Substitutions in a nanobody against phosphoribosyl-AMP cyclohydrolase

The target was phosphoribosyl-AMP cyclohydrolase from Actinomycetota.

Target sequence: MNELEEGTRLTLDFDKLAGVAATGARVVPVVLQDAGSGEVLFIGYANDQALKATLEERIAVLWSTSRNELWRKGATSGDVLALVDVRVNCEQNSLLYLVDRTTGGACHTNLPSGEARPTCYYRSVTDETTLRHLLQ

Starting nanobody sequence: EVQLVESGGGLVQPGGSLTLSCAASGFTVSDYYMAWYRQAPGKKRELVAGIYSDDPTYYMDSVKGRFTISRDNAKNSVYLQMNSLRAEDTAVYYCAATDLGLIPYRYWGQGTLVTVSS

A model of the two together, with the target as the first chain:
Amino acid sequence: MNELEEGTRLTLDFDKLAGVAATGARVVPVVLQDAGSGEVLFIGYANDQALKATLEERIAVLWSTSRNELWRKGATSGDVLALVDVRVNCEQNSLLYLVDRTTGGACHTNLPSGEARPTCYYRSVTDETTLRHLLQ
Amino acid sequence: EVQLVESGGGLVQPGGSLTLSCAASGFTVSDYYMAWYRQAPGKKRELVAGIYSDDPTYYMDSVKGRFTISRDNAKNSVYLQMNSLRAEDTAVYYCAATDLGLIPYRYWGQGTLVTVSS
């Protein structure tokens, strides 16, 4: 069991953004949202290359700040997020990818059934130290 | 009111062909993102093919080269031409229309059954 991904203890990584900034990566955050249900799936990052690839390939393409490379979400697992629309916020400092979950999955973690989770937000914060699983 | 009515499903032998139709009313198909989904018994619903309002198309990998989505604006209809059918294509096929206004919303048809068996 991966305690970070499957546990019930809240251990937020408040150093994440400082780490991204230290790489010199020129990225904006990207919210991924299901175009049919409105469900928020996860958040990633994109630079100019990732946005260009997304528009050309019609799938969600992000930038991996840890690997410093394009990340075609789901290319290996088969849980590709098909592009429906790309939007920007008012100040143009974040993106919204409206997508279709082609297999129903959107997260690299799996349900107990072995299928990919439909969202990365499957745990609720119940207090400053505790998480509760929402999905069965 | 928005309505989507699928037709064209049936029983077909492996290697055969079928054309699914989705007749739309209450909106103009060229204004929406139109797509076909399918769901086999005991499995999740999956996106098969989509067509954007400005004409680009999307296909899942397993159907590329075999299936073609198209739109007929005069008939306000969307089609899925399915060629070289396989047993794994057996599913209920659903037409869906996504309104990409300020608040997106998706409408679903009732589905049409496609059975591929020898």
């Amino acid at each position: 069991m991966n305690e970070l991904e499957e546990g019930t203890r809240l251990t937020l990584d408040f150093d994440k953004l400082a780490g991204v900034a230290a790489t010199g990566a020129r990225v904006v955050p990207v919210v991924l949202q299901d175009a049919g249900s409105g469900e928020v799936l996860f958040i990633g990052y994109a630079n100019d290359q990732a946005l260009k690839a997304t528009l050309e390939e019609r799938i969600a393409v992000l930038w991996s700040t840890s690997r410093n490379e394009l990340w075609r979400k789901g290319a290996t697992s088969g849980d590709v997020l098909a592009l429906v629309d790309v939007r920007v916020n008012c100040e143009q400092n974040s993106l919204l990818y409206l997508v279709d979950r082609t297999t129903g999955g959107a997260c690299h973690t799996n349900l107990p059934s072995g299928e990919a989770r439909p969202t990365c937000y499957y745990r609720s914060v119940t207090d400053e130290t505790t998480l509760r699983h929402l999905l069965q | 009111e928005v309505q989507l009515v699928e037709s064209g499903g049936g029983l077909v032998q492996p290697g055969g062909s079928l054309t699914l139709s989705c007749a739309a009313s209450g909106f103009t198909v060229s204004d929406y993102y139109m797509a076909w989904y399918r769901q086999a018994p005991g499995k999740k619903r999956e996106l098969v093919a989509g067509i954007y309002s400005d004409d680009p198309t999307y296909y899942m990998d397993s159907v590329k080269g075999r299936f073609t989505i198209s739109r007929d604006n005069a008939k306000n209809s969307v089609y899925l031409q399915m060629n070289s059918l396989r047993a794994e294509d057996t599913a209920v096929y659903y037409c869906a229309a996504t309104d990409l206004g300020l608040i997106p919303y998706r409408y679903w048809g009732q589905g049409t059954l496609v059975t591929v068996s020898s």

All structures and binding outcomes described here were computed predictions, not measurements.

The first mutant combined Y52N and Y105K. Binder Tyr52 had rested against target Arg58, Leu83 and Val84 and hydrogen-bonded to the Leu83 backbone, while binder Tyr105 had no stable contact. The prediction was a probable gain in affinity, and this mutant became the parent sequence. Asn52 only grazed target Arg58 and Val84, Lys105 found no steady partner, and packing against Arg58 passed from binder Pro56 to Thr57. These contacts did not explain the gain, and neither substitution was tested alone.

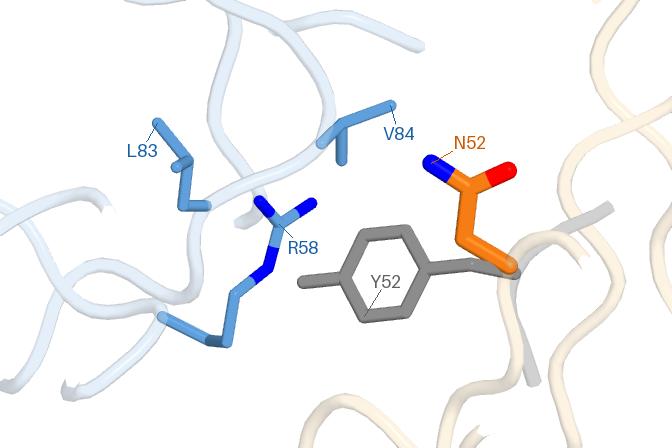
Y52N is shown with the old side chain in gray, the new one in orange, and target Arg58, Leu83 and Val84 in blue. Here and below, any dashes link polar atoms that lie close in one sampled model; only those that persist from model to model count as bonds in the text.

L102V shortened a binder leucine whose backbone had hydrogen-bonded to target Arg87. The mutant was expected to bind about as tightly as the parent sequence, which was retained. Val102 kept the bond, and binder Pro104 came to lie against target Leu98. A bond made by the main chain presumably depended little on which of these side chains was present.

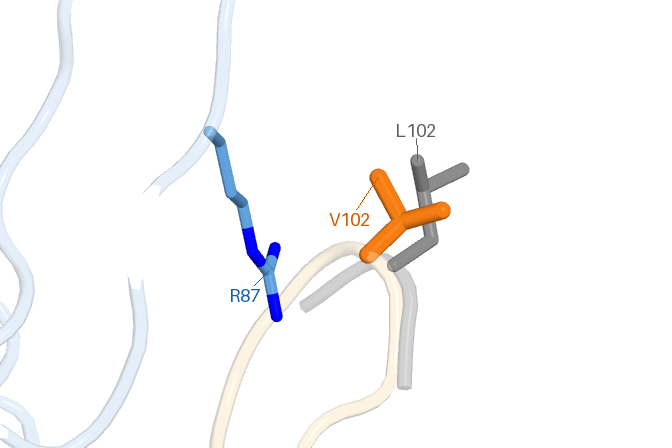
L102V is shown beside target Arg87.

P56G, L100Y and L102V were made together. Binder Pro56 had no stable contact, Leu100 had lain against target Val84, and the backbones of Leu100 and Leu102 had bonded to target Arg87. In the model the combination seemed favorable to binding, and all three substitutions entered the parent sequence.

Both backbone bonds remained, and Tyr100 covered target Asp85 as well as Val84. Gly56 brushed target Arg58, which exchanged its packing with binder Thr57 for a salt bridge to binder Asp54. Target Asp100 gained a hydrogen bond from binder Tyr33 and packing from binder Tyr37. The broad tyrosine ring and the flexible glycine may both have helped, although their effects were not separated.

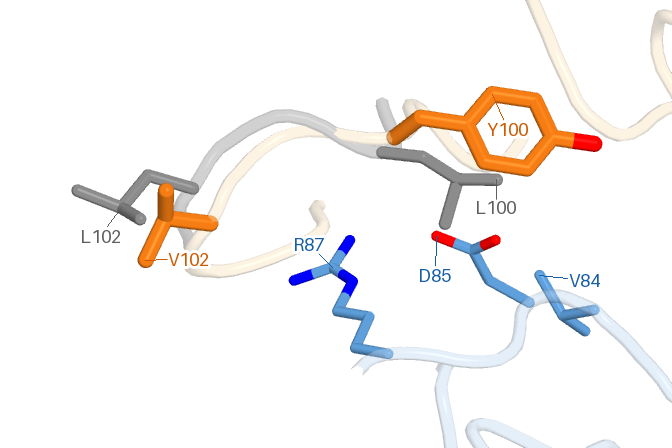
L100Y and L102V are shown with target Val84, Asp85 and Arg87.

Y58F removed the hydroxyl from a binder ring that had sat against target Ile59, Ala82 and Thr102. The predicted association improved, and the substitution was carried forward. Phe58 kept those neighbors and added target Val80. This largely nonpolar patch probably suited a ring with no hydroxyl to strip of water.

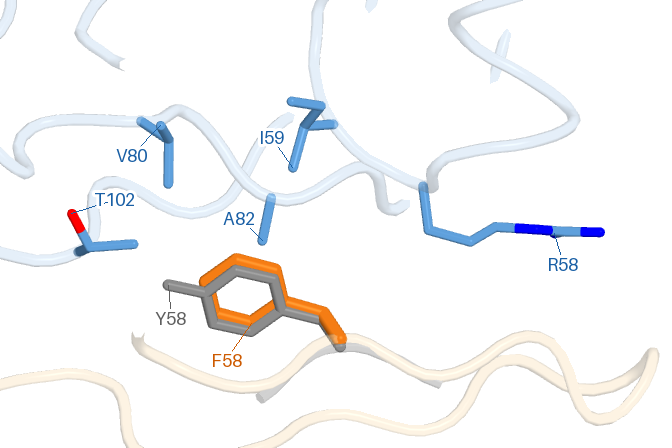
Y58F is shown among target Arg58, Ile59, Val80, Ala82 and Thr102.

The next mutant carried D54L, G56R and F58V. Binder Asp54 had paired with target Arg58, Gly56 had lightly touched it, and Phe58 had covered the nonpolar patch. The modelled interaction lost much of its strength against the parent sequence. Leu54 made no steady contact, and Val58 reached only target Arg58 and Ala82. Arg56 lay against target Arg58 and bonded to the target backbone at Leu55 and Glu56, while target Asp100 lost its bond to binder Tyr33 and its packing with binder Leu47. The new bonds apparently could not offset the combined losses.

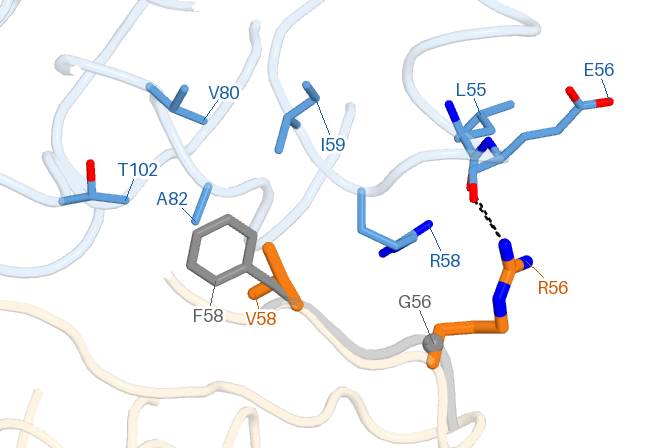
F58V and G56R are shown with target Leu55, Glu56, Arg58, Ile59, Val80, Ala82 and Thr102.

Y100W and V102F enlarged two CDR3 residues whose backbones had bonded to target Arg87. Binder Tyr100 had also spanned target Val84 and Asp85. The calculation pointed to a large loss in affinity, and the mutant was set aside. Trp100 retained only the Asp85 contact, Phe102 kept its backbone bond, and binder Tyr37 no longer packed against target Asp100. The indole may have fitted poorly where tyrosine had sat, though Phe102 could have contributed.

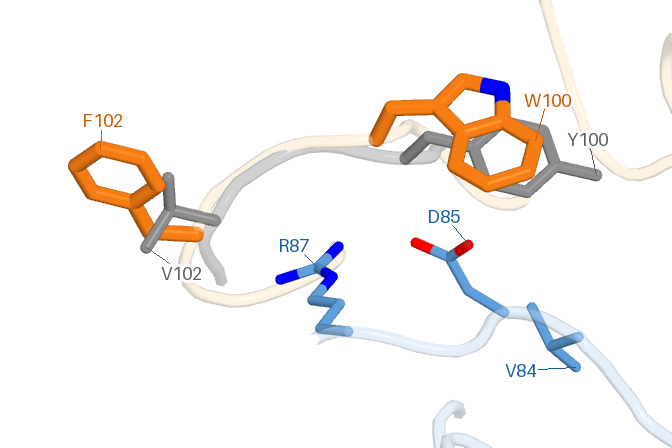
Y100W and V102F are shown with target Val84, Asp85 and Arg87.

G56L and Y100G replaced the binder glycine near target Arg58 and the tyrosine that had met target Val84, Asp85 and Arg87. This mutant was expected to bind far more weakly than the parent sequence. Leu56 leaned on target Arg58, but Gly100 merely grazed Arg87, and the binder lost its Asp54 salt bridge and Tyr33 hydrogen bond. Removing the ring probably cost packing and loosened CDR3, while leucine may have disturbed CDR2.

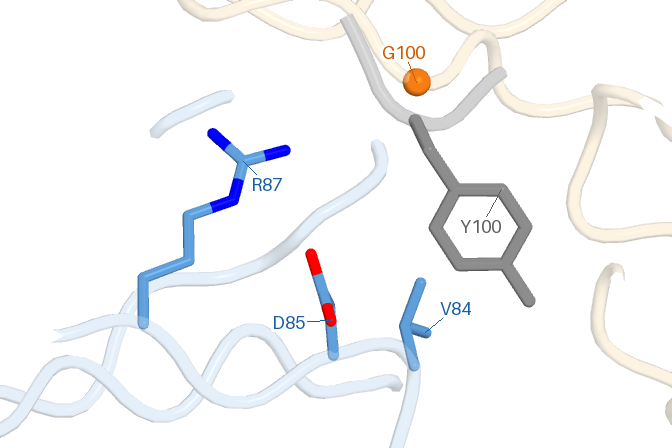
Y100G is shown with target Val84, Asp85 and Arg87.

Y33G was paired with G56H. Binder Tyr33 had packed against target Val84 and Asp100 and hydrogen-bonded to the latter, and Gly56 had brushed target Arg58. Placed in the parent sequence, the pair seemed highly unfavorable to predicted binding. The binder could not be positioned reliably, so no new contacts could be read. Loss of the tyrosine was a plausible but unproven cause.

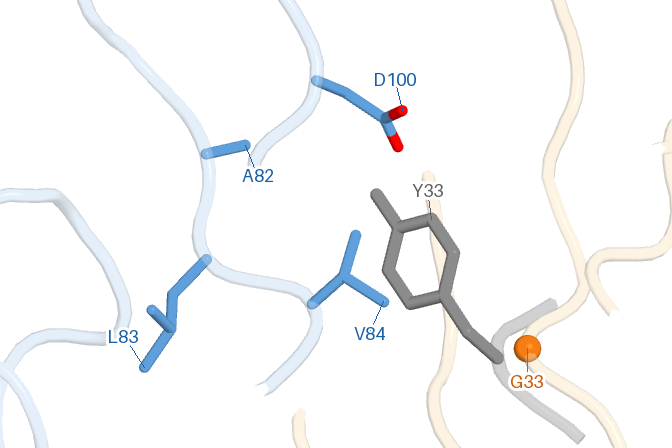
Y33G is shown with target Ala82, Leu83, Val84 and Asp100.

Y33K, T98N and R106F followed. Binder Tyr33 had engaged target Val84 and Asp100, Thr98 had grazed target Ala35, and Arg106 had rested on target Gly36 while forming a salt bridge to Asp100. The computed association deteriorated sharply, and the bound arrangement was too uncertain to interpret. Removing two partners of target Asp100 at once may have been responsible.

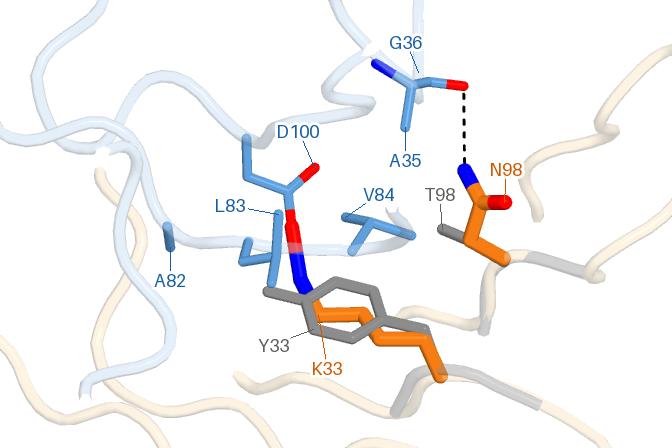
Y33K and T98N are shown with target Ala35, Gly36, Ala82, Leu83, Val84 and Asp100.

D54E lengthened the binder aspartate that had paired with target Arg58. The predicted interaction lost strength against the parent sequence. Glu54 made no lasting contact, and target Asp100 lost its hydrogen bond from binder Tyr33 and its packing with binder Tyr37. Because the charge was unchanged, the salt bridge appeared to depend on side-chain length and geometry.

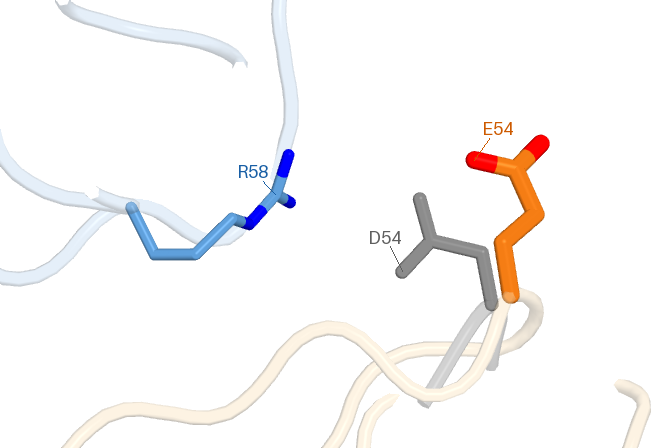
D54E is shown beside target Arg58.

Another mutant combined G56Q, T57E and V102W. Binder Gly56 and Thr57 had lightly touched target Arg58, and the Val102 backbone had bonded to target Arg87. The model indicated a large loss in affinity. Gln56 packed and hydrogen-bonded with Arg58, Glu57 only skimmed it, and Trp102 kept the backbone bond. However, the binder lost the Asp54 salt bridge, the Tyr33 hydrogen bond and the packing of Tyr100 on target Val84. Glutamine may have competed with binder Asp54 for the arginine.

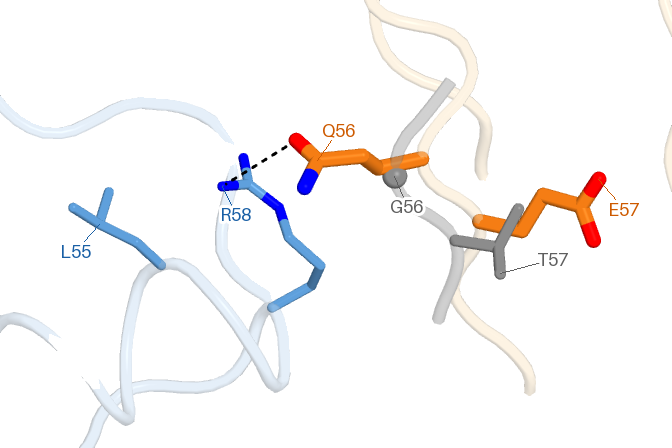
G56Q and T57E are shown with target Leu55 and Arg58.

T98V and V102Y changed the binder threonine that had grazed target Ala35 and the valine whose backbone had bonded to target Arg87. The mutant was expected to bind more weakly than the parent sequence. Val98 settled against Ala35 and Tyr102 kept the backbone bond, but binder Tyr37 lost its packing on target Asp100. These small changes offered no clear explanation.

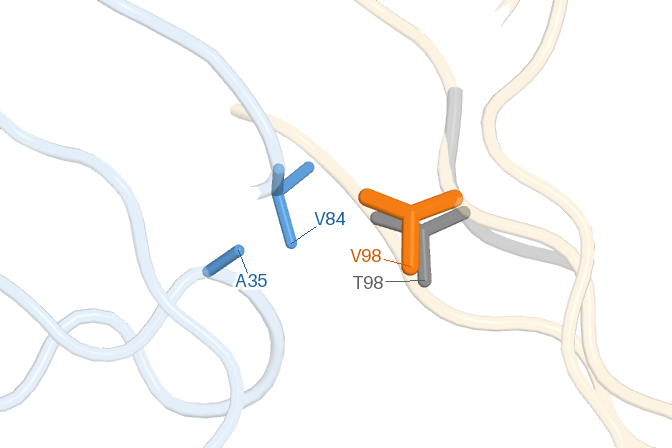
T98V is shown with target Ala35 and Val84.

T98V was then made alone, again replacing the threonine at the fringe of target Ala35. In the parent sequence it seemed unfavorable to modelled binding, so this substitution could have accounted for the preceding result. Val98 packed against Ala35, and binder Arg106 gained a salt bridge to target Asp34. The added contacts did not explain the loss, though the threonine hydroxyl may have had a role within the binder.

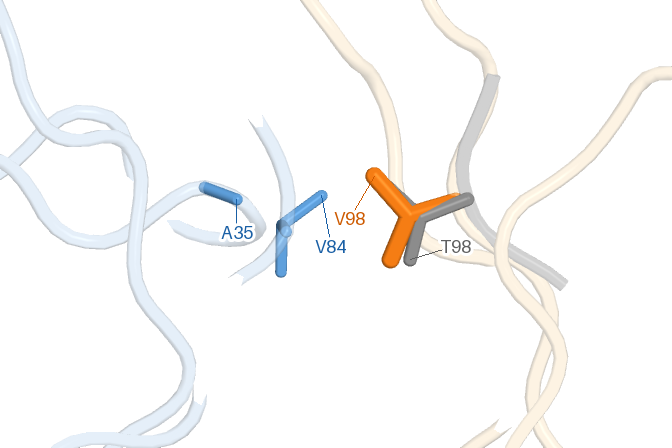
T98V is shown beside target Ala35 and Val84.

Y33L and G56Q replaced the binder tyrosine that had engaged target Val84 and Asp100 and the glycine near target Arg58. The predicted association deteriorated greatly. Leu33 kept only the Val84 contact, and binder Tyr37 and Leu47 also stopped packing on Asp100. Gln56 lay against target Arg58 and bonded to it and to the target Leu55 backbone, while binder Asp54 again lost its salt bridge. Leucine apparently reproduced only part of the tyrosine's role, although glutamine may have shared in the loss.

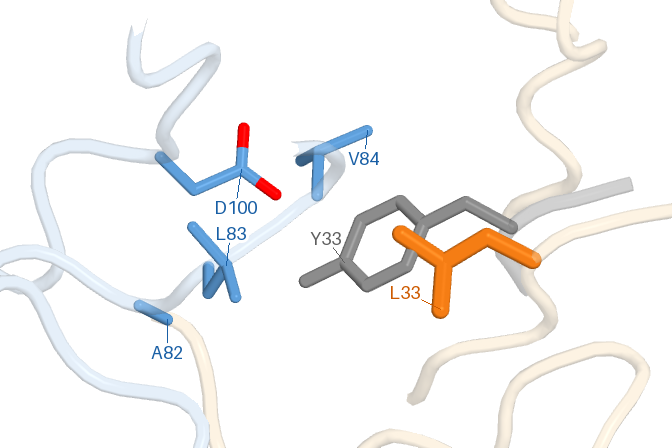
Y33L is shown with target Ala82, Leu83, Val84 and Asp100.

N52D was combined with G56Y. In the parent sequence, binder Asn52 had by now formed hydrogen bonds to the target backbone at Leu83 and Val84, and Gly56 still brushed target Arg58. The computed interaction lost much of its strength. Asp52 gave up the backbone bonds for a salt bridge to Arg58, on which Tyr56 also packed, and the binder's Asp54 bridge and Tyr33 bond disappeared. Lacking the amide's hydrogen-bond donor, aspartate may have been drawn to the arginine instead, though its effect was not isolated.

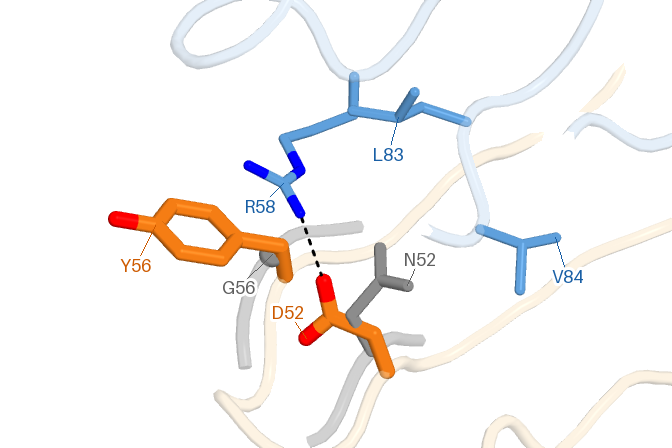
N52D and G56Y are shown with target Arg58, Leu83 and Val84.

Y33A and G56R replaced the binder ring that had met target Val84 and Asp100 and the glycine beside target Arg58. The mutant was expected to bind far more weakly than the parent sequence. Ala33 scarcely reached Val84, and binder Tyr37 and Leu47 lost their packing on Asp100. Arg56 bonded to the target Leu55 backbone but lay against the similarly charged Arg58. Lost packing and charge repulsion probably both contributed.

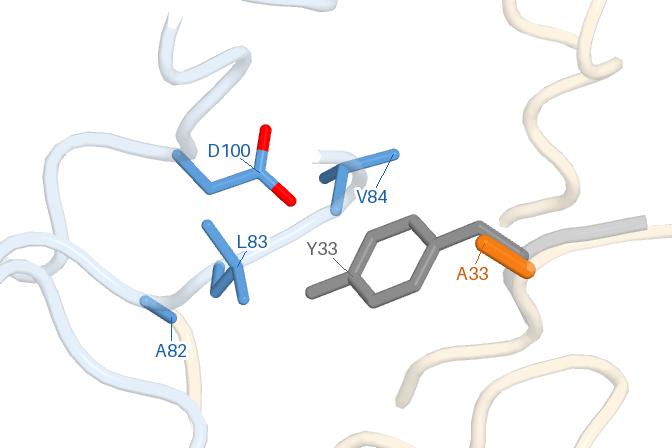
Y33A is shown with target Ala82, Leu83, Val84 and Asp100.

The best design overall was the parent sequence established by the fourth mutant, carrying Y52N, P56G, Y58F, L100Y, L102V and Y105K. It had a confidently modelled interface and was predicted to bind far better than the starting nanobody.

Final sequence: EVQLVESGGGLVQPGGSLTLSCAASGFTVSDYYMAWYRQAPGKKRELVAGINSDDGTFYMDSVKGRFTISRDNAKNSVYLQMNSLRAEDTAVYYCAATDYGVIPKRYWGQGTLVTVSS

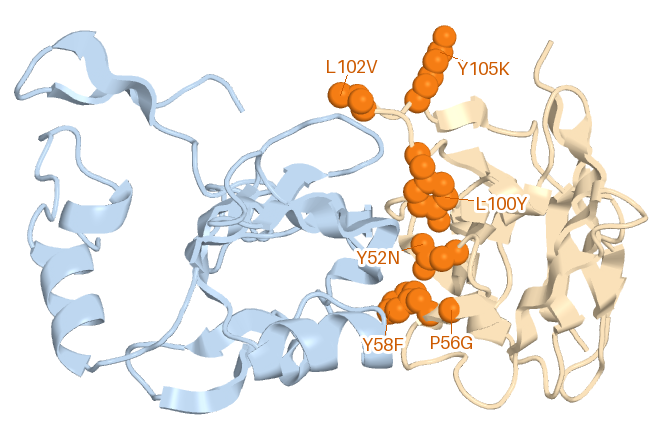
The whole final complex is shown with the target in pale blue, the binder in pale orange, and the side chains that differ from the start as orange spheres.

The predictions favored a binder that surrounded target Asp100 with hydrogen bonds from Tyr33 and Tyr37, packing from Leu47 and a salt bridge from Arg106. In the binder's CDR2, they favored a neutral amide at 52 for the target backbone, a short acid at 54 for target Arg58, glycine at 56, and phenylalanine at 58 for the patch around target Ile59, Val80 and Ala82. In CDR3, they favored threonine at 98, tyrosine at 100 over target Val84 and Asp85, and backbone bonds from positions 100 to 102 to target Arg87, with either valine or leucine serving at 102. The framework also joined binder Lys44 to target Glu115 and binder Leu47 to target Thr102.

The predictions disfavored even the conservative D54E and T98V. Every mutant that replaced the binder's Tyr33, Gly56, Phe58 or Tyr100, or put an aromatic ring at 102, also fared worse, although these changes were tested only in combination. New contacts with target Arg58 were best avoided where they came at the expense of its salt bridge to binder Asp54 or of the network around target Asp100.